Mutating a nanobody against a Bradyrhizobium DUF6894 protein

The target was a DUF6894 domain-containing protein from an unclassified Bradyrhizobium, possibly just one domain of it: MKRYSFDIRGREELALDEEGMMLPSIEAAQREAANSLADLARDMSRGAEMQHLSIEVRNAAGQVAEAHLGWIVRRLQ

The starting binder was a 125-residue nanobody: QVQLVESGGGSVQAGGSLRLSCAASGTTLSTYRVGWFRQAPGKEREGVAALRWSDGRTYYADSVKGRFTVSLDNAKNTVYLQMNSLKPEDTALYYCAATRLPFNQKIEEIVYAYWGQGTQVTVSA

In silico complex, binder last:
Amino acid sequence: MKRYSFDIRGREELALDEEGMMLPSIEAAQREAANSLADLARDMSRGAEMQHLSIEVRNAAGQVAEAHLGWIVRRLQ
Amino acid sequence: QVQLVESGGGSVQAGGSLRLSCAASGTTLSTYRVGWFRQAPGKEREGVAALRWSDGRTYYADSVKGRFTVSLDNAKNTVYLQMNSLKPEDTALYYCAATRLPFNQKIEEIVYAYWGQGTQVTVSA
């Protein structure tokens, strides 16, 4: 078990994870980042203005992984 | 469909108190973090307070510590913001917001997925 922190980055914002989570491996942290990112994107009510979100995974030594999700909504009328 | 509705806003003189409510439909807030945000005219929206329902941990912006208290009522599926010792600087449109993310980003706007439409608080000098 090691501690991993999950910072959330939007277009002009960075939300630092001040607590972290204890996980058995970096592979587990990668899965958690991807799943959480998908949940955030699905649950968002802030509209089409957000085109890209990422989660930056850190351990005690520094950043070890990134997950990215992007979308585009085009108005055709 | 998750909907959040704020209520309890109004006008009050400096030094007064108000209690805001955030009621949810379409989900039970007990698995969420609920945050309060505010936006004054001409300013950016800022985080005010948050409550993690699972363990009752609370967070407050420095500008409101000691004056505002966030609390919950499980039976009513509602989160409250008690605002005491109000100042004219507290005048703003107040929003409640909710997130299911497991990470501890206390009152950072980007982490909140569901938002209410806001309730106005006006504090006269």
């Amino acid at each position: 078990m090691k501690r991993y922190s999950f910072d959330i980055r939007g277009r002009e914002e960075l939300a630092l994870d001040e607590e972290g989570m204890m996980l058995p491996s970096i592979e587990a942290a990668q899965r958690e980042a991807a799943n959480s990112l998908a949940d955030l994107a699905r649950d968002m009510s802030r509209g089409a203005e957000m085109q890209h979100l990422s989660i930056e995974v850190r351990n005690a030594a520094g950043q070890v992984a990134e997950a990215h999700l992007g979308w585009i909504v085009r108005r055709l009328q | 469909q998750v909907q959040l509705v704020e209520s309890g806003g109004g006008s009050v003189q400096a030094g007064g108190s108000l209690r805001l409510s955030c009621a949810a439909s379409g989900t039970t807030l007990s698995t969420y973090r609920v945050g309060w945000f505010r936006q004054a005219p001409g300013k950016e929206r800022e985080g005010v307070a948050a409550l993690r329902w699972s363990d009752g941990r609370t967070y407050y912006a420095d500008s409101v510590k000691g004056r505002f208290t966030v609390s919950l009522d499980n039976a009513k599926n509602t989160v409250y913001l008690q605002m005491n010792s109000l100042k004219p600087e507290d005048t703003a449109l107040y929003y409640c917001a909710a997130t299911r993310l497991p990470f501890n980003q206390k009152i950072e706007e980007i982490v909140y997925a569901y938002w209410g439409q806001g309730t106005q608080v006006t504090v006269s000098a």

The site on the target took in strand residues (Phe6 to Arg9, Met21, Leu53 and Ile55), loop residues between Gly10 and Glu19, and a helical surface from Glu32 to Met44. The starting nanobody could not be placed on it reliably. All structures here were model-generated, and binding effects were predicted from them rather than measured. Residues are numbered sequentially along each chain, not by an antibody scheme.

Round 1. Two mutations were made in the binder's CDR3, asparagine in place of Ile110 and glutamine in place of Tyr114, and the predicted outcome was a decline in binding. Both traded a largely hydrophobic side chain for a polar amide. Neither parent nor variant had a dependable pose, so contacts could not explain the difference.

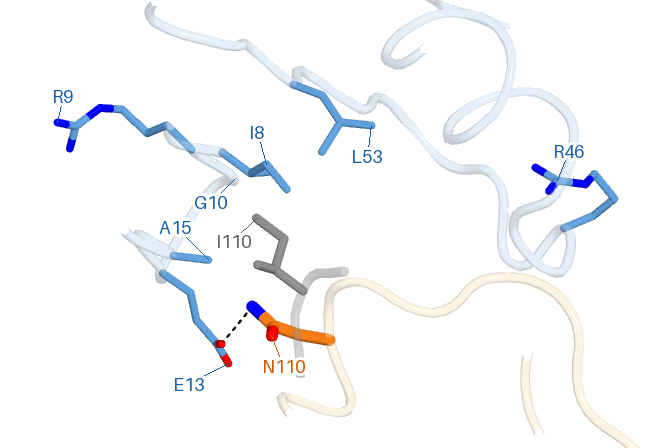
Asparagine (orange) in place of Ile110 (gray), with target residues in blue, including Ile8, Arg9, Glu13 and Leu53. Dashes in these pictures mark polar contacts in a single prediction; the text follows the consensus of the predictions, so the two can differ.

Round 2. With leucine in place of Arg100 and valine in place of Tyr112, both in CDR3, predicted binding was reduced. The loop lost a positive charge and an aromatic ring, but its position on the target remained too uncertain to say which mattered. The starting sequence was kept.

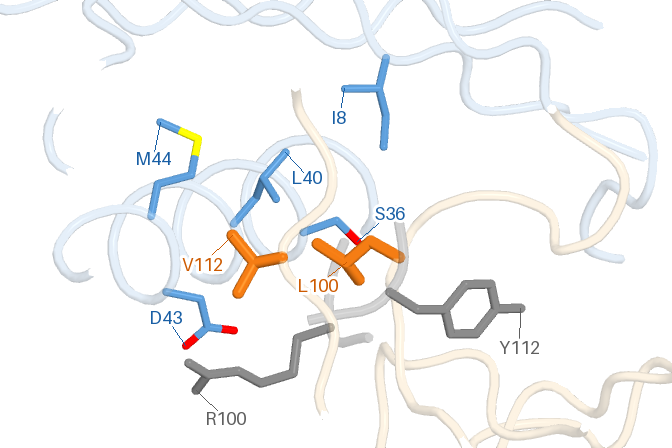
Leucine in place of Arg100 and valine in place of Tyr112, with the old binder laid onto the new pose by target Leu40, Asp43 and Met44.

Round 3. Phenylalanine in place of Leu101, together with leucine in place of Tyr114, amounted to a large predicted improvement. A credible pose now appeared, with Phe101 lying against the target's Ile8, Ser36, Leu40 and Ile55, while Leu114 made no consistent contact. A broad ring suits such a mostly hydrophobic patch between strands and helix, so Phe101 was the likelier contributor, though it was not tested alone. This became the best design so far.

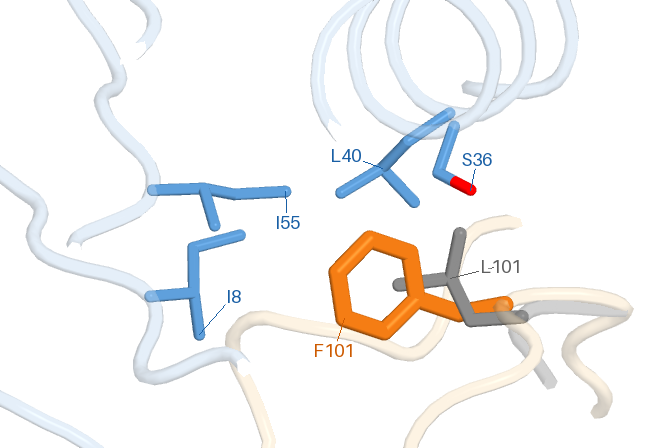
Phenylalanine in place of Leu101, with target Ile8, Ser36, Leu40 and Ile55.

Round 4. Following the introduction of leucine in place of Asn104 and serine in place of Gln105, the target was expected to be bound far less well than by the best design so far. Asn104 had hydrogen-bonded through its backbone to the target's Asp17 and Glu18 and rested on Glu19. Gln105 had hydrogen-bonded to the backbone of target Phe6 and Ala15 while lying along Ile8, Ala15, Leu16 and Asp17. The variant had no reliable pose. Serine was probably too short for glutamine's job, though leucine may also have sat badly beside the acidic loop.

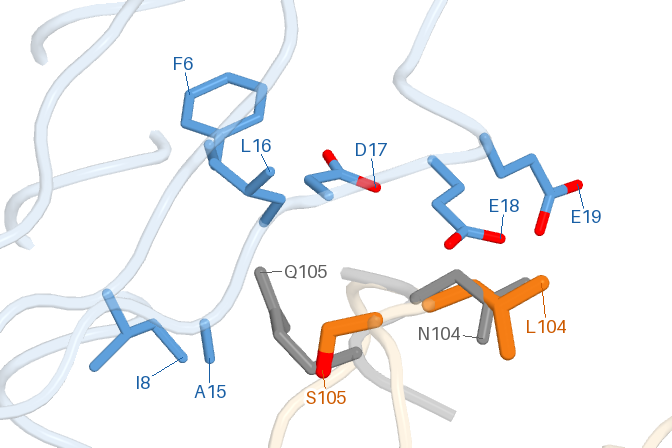
Leucine in place of Asn104 and serine in place of Gln105, with target Phe6, Ile8 and Ala15 to Glu19.

Round 5. For asparagine in place of Arg57 in CDR2 and leucine in place of Val111 in CDR3, the prediction was a large loss of affinity. Arg57 had formed a salt bridge with the target's Glu19, and Val111 had touched its Ile8; afterwards the binder could not be placed with confidence. Either the missing charge or the bulkier leucine could have been responsible.

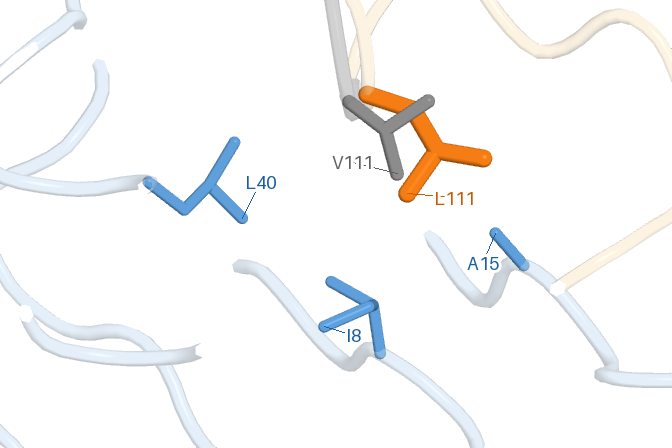
Leucine in place of Val111, with target Ile8, Ala15 and Leu40.

Round 6. A single mutation was made, glycine in place of Asn104, and the predicted outcome was an improvement. Glycine kept the backbone hydrogen bond to the target's Asp17 but gave up asparagine's contacts with Glu18 and Glu19. Elsewhere, binder Ile110 gained contact with target Arg9, while binder Phe103 and Lys106 stopped resting on target Asp17 and Glu18, respectively. These contacts did not explain the gain; glycine's backbone freedom may have let the loop settle with less strain. The mutation was carried forward.

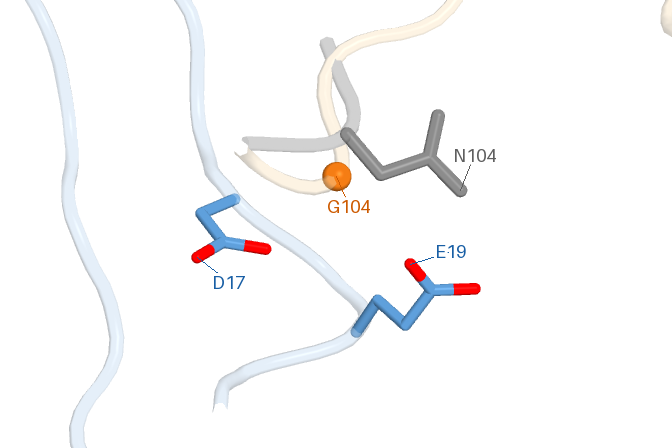
Glycine in place of Asn104, with target Asp17 and Glu19.

Round 7. With histidine in place of Arg100 and methionine in place of Gln105, modelled binding was greatly reduced. Arginine's salt bridge to the target's Asp43 dwindled to a glancing contact. Methionine, which has glutamine's length but no amide, lost the hydrogen bonds to the backbone of target Phe6 and Ala15 and only brushed Glu19. Binder Phe101 also left target Ser36, and binder Ile110 left Ile8 and Arg9, suggesting that the whole loop had shifted.

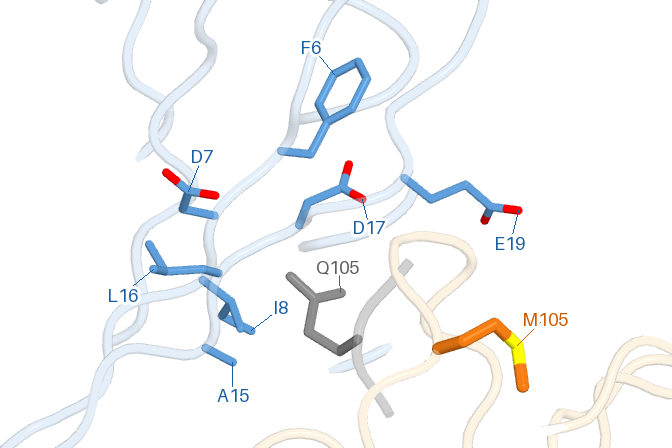
Methionine in place of Gln105, with target residues including Phe6, Ile8, Ala15 and Glu19.

Round 8. Leucine in place of Glu109, with tyrosine restored in place of Leu114, amounted to a predicted improvement. Tyr114 lay against the target's Asp43 and hydrogen-bonded to it, where leucine had only grazed it. Position 109 hardly reached target Glu13 before or after, but removing a negative charge near an acidic loop may also have helped. The two effects could not be separated, and both mutations joined the best design so far.

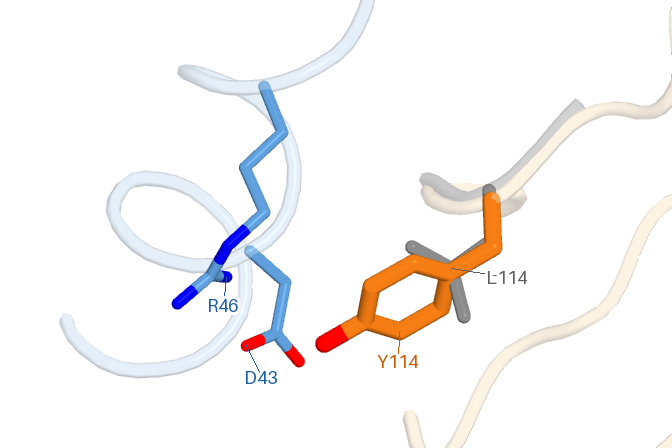
Tyrosine in place of Leu114, with target Asp43 and Arg46.

Round 9. After alanine was put in place of Glu108, the target was expected to be bound about as well as by the best design so far. Glutamate's contact with target Ala15 faded to a light touch, while binder Gly104 gained a backbone hydrogen bond to target Glu18 and binder Lys106 came to rest on that same residue. The glutamate seemed dispensable, but without a gain the mutation was not kept.

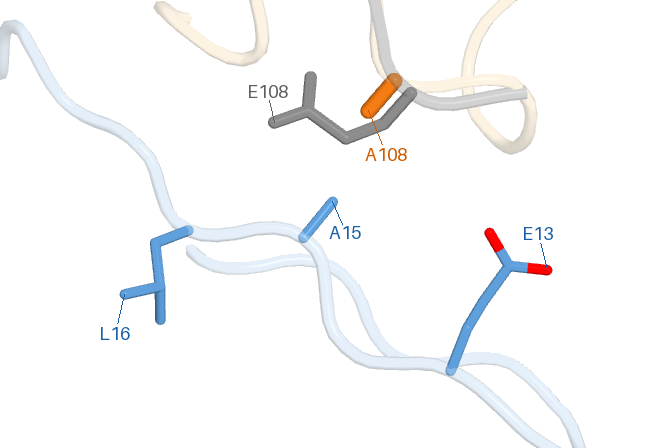
Alanine in place of Glu108, with target Glu13, Ala15 and Leu16.

Round 10. For phenylalanine in place of Arg100, the prediction was a loss of affinity. Arginine had formed a salt bridge with the target's Asp43 while sitting close to the like charge of its Arg42. The neutral ring only skimmed Asp43. Since this mutation came alone, it suggested that the salt bridge was worth more than the nearby repulsion cost.

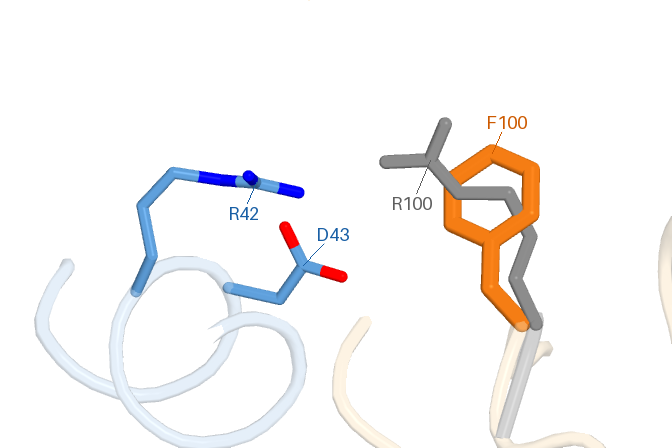
Phenylalanine in place of Arg100, with target Arg42 and Asp43.

Round 11. Two mutations were made, arginine in place of Ile110 and asparagine in place of Tyr112, and the predicted outcome was a steep decline. Ile110 had nestled against the target's Ile8, Arg9, Glu13 and Leu53, whereas Tyr112 had scarcely reached Met44. No dependable pose survived. A charged group among those hydrophobic contacts was the more obvious suspect, although the tyrosine might have supported the loop itself.

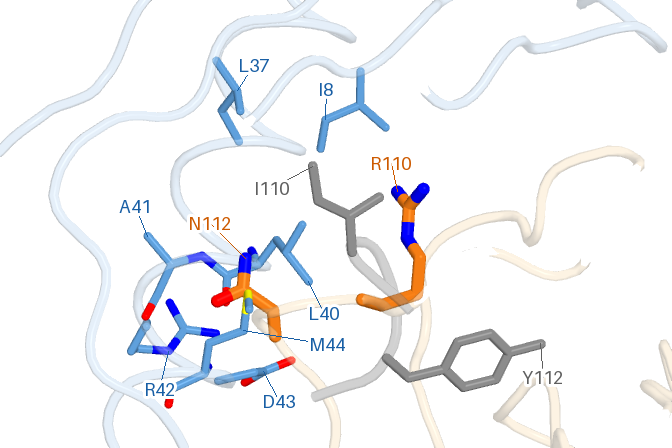
Arginine in place of Ile110 and asparagine in place of Tyr112, laid onto the earlier design's pose, with target residues including Ile8, Leu40 and Met44.

Round 12. With alanine in place of Ile110, predicted binding was sharply reduced. Isoleucine's packing against the target's Ile8, Arg9, Glu13 and Leu53 gave way to faint contacts with Glu13, Leu40 and Met44. A new backbone hydrogen bond from binder Gly104 to target Glu18 did not compensate. This mutation isolated position 110, and it implied that a methyl group was too small to fill the space.

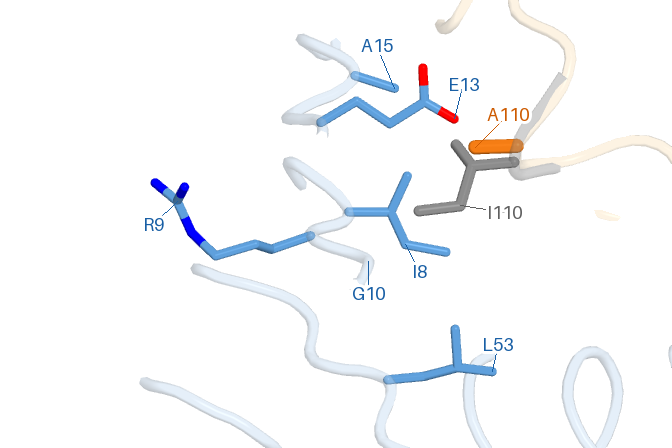
Alanine in place of Ile110, with target residues including Ile8, Arg9, Glu13 and Leu53.

Round 13. Arginine in place of Tyr114 amounted to a roughly neutral change in predicted binding. Tyrosine's hydrogen bond and packing with the target's Asp43 disappeared, and the arginine sat near the like charge of target Arg46. The contacts did not explain why this cost so little, but the tyrosine's hydrogen bond appeared not to be essential. Tyr114 stayed.

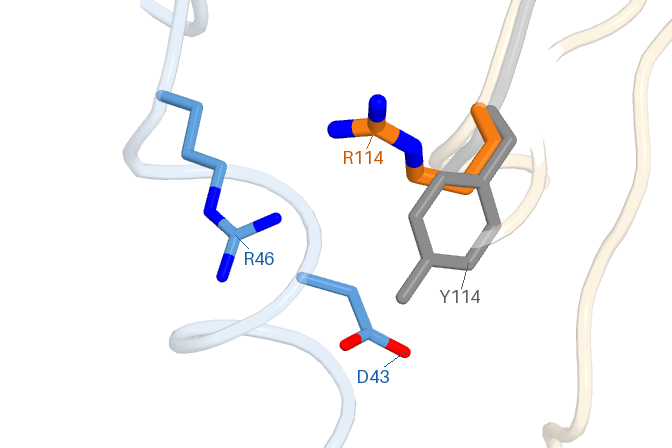
Arginine in place of Tyr114, with target Asp43 and Arg46.

Round 14. Once leucine was in place of Arg52 in CDR2 and aspartate in place of Ile110, the target was expected to be bound far more weakly than by the best design so far. The pose became unreliable. The pair removed both Arg52's salt bridge to target Glu19 and isoleucine's packing, and introduced a carboxylate where isoleucine had met target Ile8, Glu13 and Leu53. Given round 12, the aspartate alone might have sufficed, so the value of Arg52 remained open.

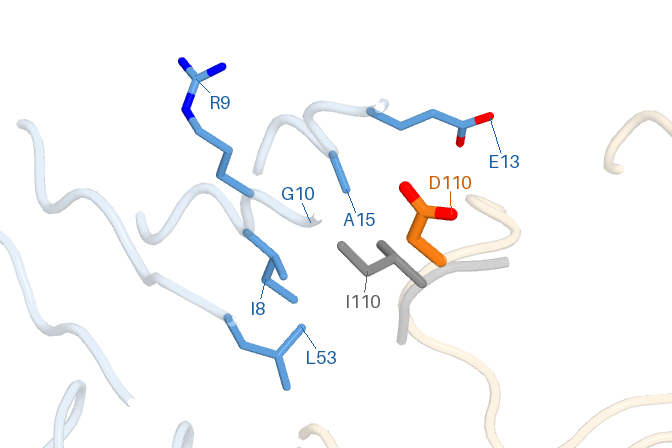
Aspartate in place of Ile110, with target residues including Ile8, Arg9, Glu13 and Leu53.

Round 15. For tyrosine in place of Ile110, the prediction was a large loss of affinity. The ring left the target's Ile8, Arg9 and Leu53 to lie on Gly10, Glu13 and Ala15, hydrogen-bonding to the backbone of the last two. Binder Gly104 and Lys106 gained contacts with target Glu18, while binder Phe101 lost target Ser36. Tyrosine was presumably too large for isoleucine's niche, and the new hydrogen bonds did not make up for the hydrophobic fit.

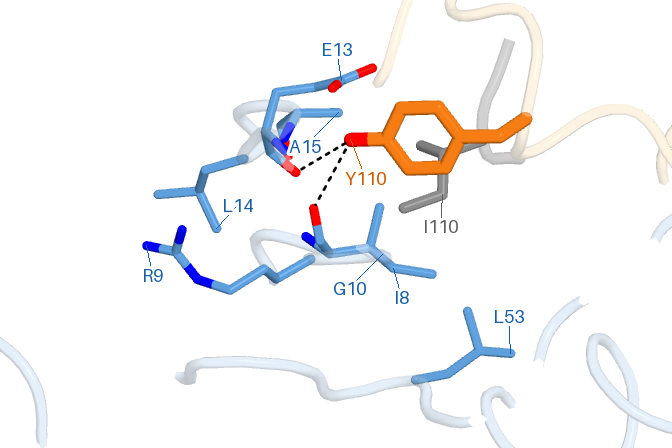
Tyrosine in place of Ile110, with target residues including Ile8, Gly10, Glu13, Ala15 and Leu53.

Round 16. Two mutations were made, aspartate in place of Arg52 and arginine in place of Phe101, and the predicted outcome was a severe decline. Asp52 lost the salt bridge to target Glu19 and found no lasting partner. Arg101 abandoned the target's Ile8, Leu40 and Ile55, instead forming salt bridges with Glu32 and Asp39 and lying on Asn35 and Ser36. Binder Arg100 also paired with target Asp39, but binder Pro102 and Ala113 lost target Ser36 and Met44, respectively. The new ion pairs apparently could not offset the combined losses.

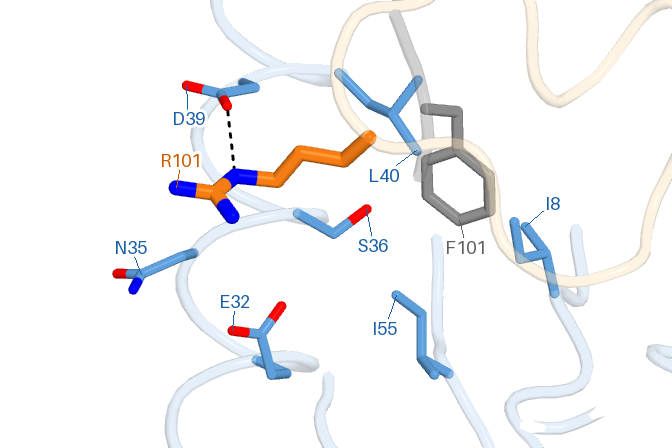
Arginine in place of Phe101, with target residues including Ile8, Glu32, Asp39, Leu40 and Ile55.

Round 17. With asparagine in place of Phe103 and histidine in place of Tyr112, modelled binding was greatly reduced. Phe103 had pressed against the target's Phe6, Met21, Glu32 and Ser36, while Tyr112 had made only marginal contact with Met44. The variant could not be placed reliably. A small amide would be a poor partner for aromatic and methionine side chains, though histidine's share of the loss was unknown.

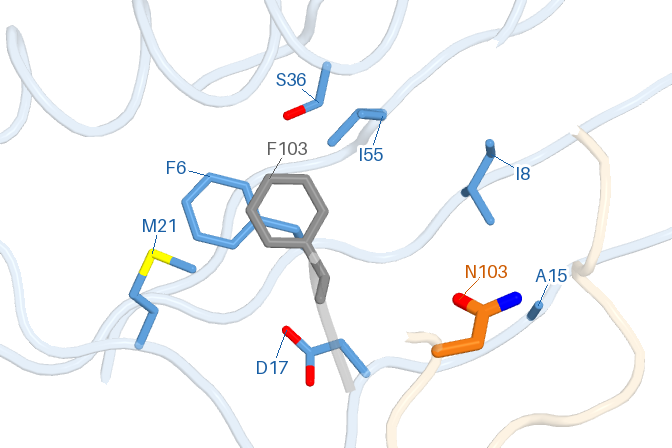
Asparagine in place of Phe103, laid onto the earlier design's pose, with target residues including Phe6, Met21 and Ser36.

Round 18. Leucine in place of Phe103, together with serine in place of Tyr114, amounted to a major predicted setback. With the ring gone from target Phe6 and Met21, and the tyrosine gone from target Asp43, no convincing pose remained. Position 114 had tolerated arginine, which hinted that 103 needed an aromatic ring and not merely a hydrophobic group. Serine was never tried alone, however.

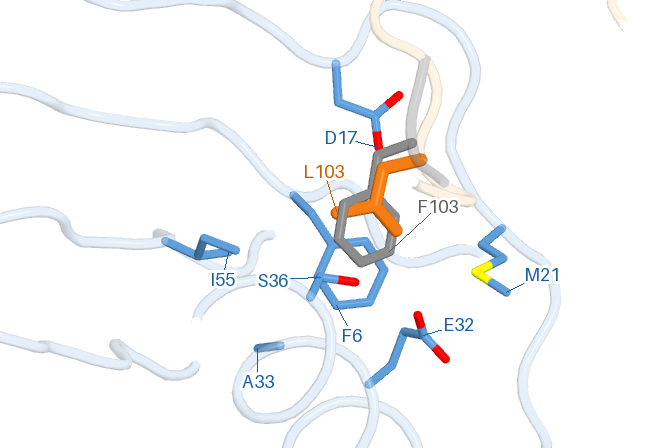
Leucine in place of Phe103, with target residues including Phe6, Met21, Glu32 and Ser36.

Round 19. Following the introduction of arginine in place of Leu109, the target was expected to be bound about as well as by the best design so far. Both side chains merely brushed the target's Glu13, and arginine formed no salt bridge with it. The position seemed peripheral, and leucine was retained.

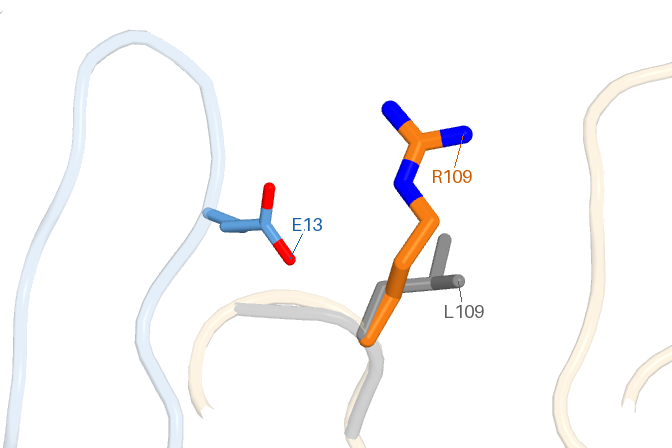
Arginine in place of Leu109, with target Glu13.

The best design overall came from round 8. It differed from the start by Phe101, Gly104 and Leu109, had a confidently modelled interface, and was predicted to bind far better. Its sequence was: QVQLVESGGGSVQAGGSLRLSCAASGTTLSTYRVGWFRQAPGKEREGVAALRWSDGRTYYADSVKGRFTVSLDNAKNTVYLQMNSLKPEDTALYYCAATRFPFGQKIELIVYAYWGQGTQVTVSA

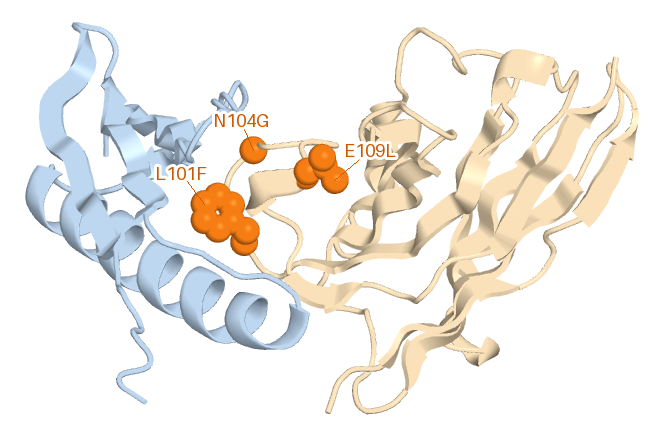
The final complex, with the target pale blue, the binder pale orange and the side chains that differ from the start as orange spheres.

For this target, the predictions favored a CDR3 with three hydrophobic anchors: phenylalanine at 101 against the target's Ile8, Leu40 and Ile55, phenylalanine at 103 against its Phe6 and Met21, and isoleucine at 110 against its Ile8 and Leu53. The evidence was cleanest at 110, where a smaller and a larger side chain each fared much worse alone. The case for the two rings rested on paired mutations.

Around these anchors, the predictions favored glycine at 104 and, less directly, glutamine at 105, whose amide reached the target's backbone. Positive charges met the acidic surroundings: binder Arg100 paired with target Asp43, Lys106 with Glu18, and Arg52 and Arg57 with Glu19, though only Arg100 was tested alone. Binder positions 108, 109 and 114 each tolerated a very different side chain. The changes to avoid, on these predictions, were shrinking or charging the anchors, enlarging 110, and removing the amide at 105 or the charge at 100, even where new hydrogen bonds or salt bridges appeared in exchange.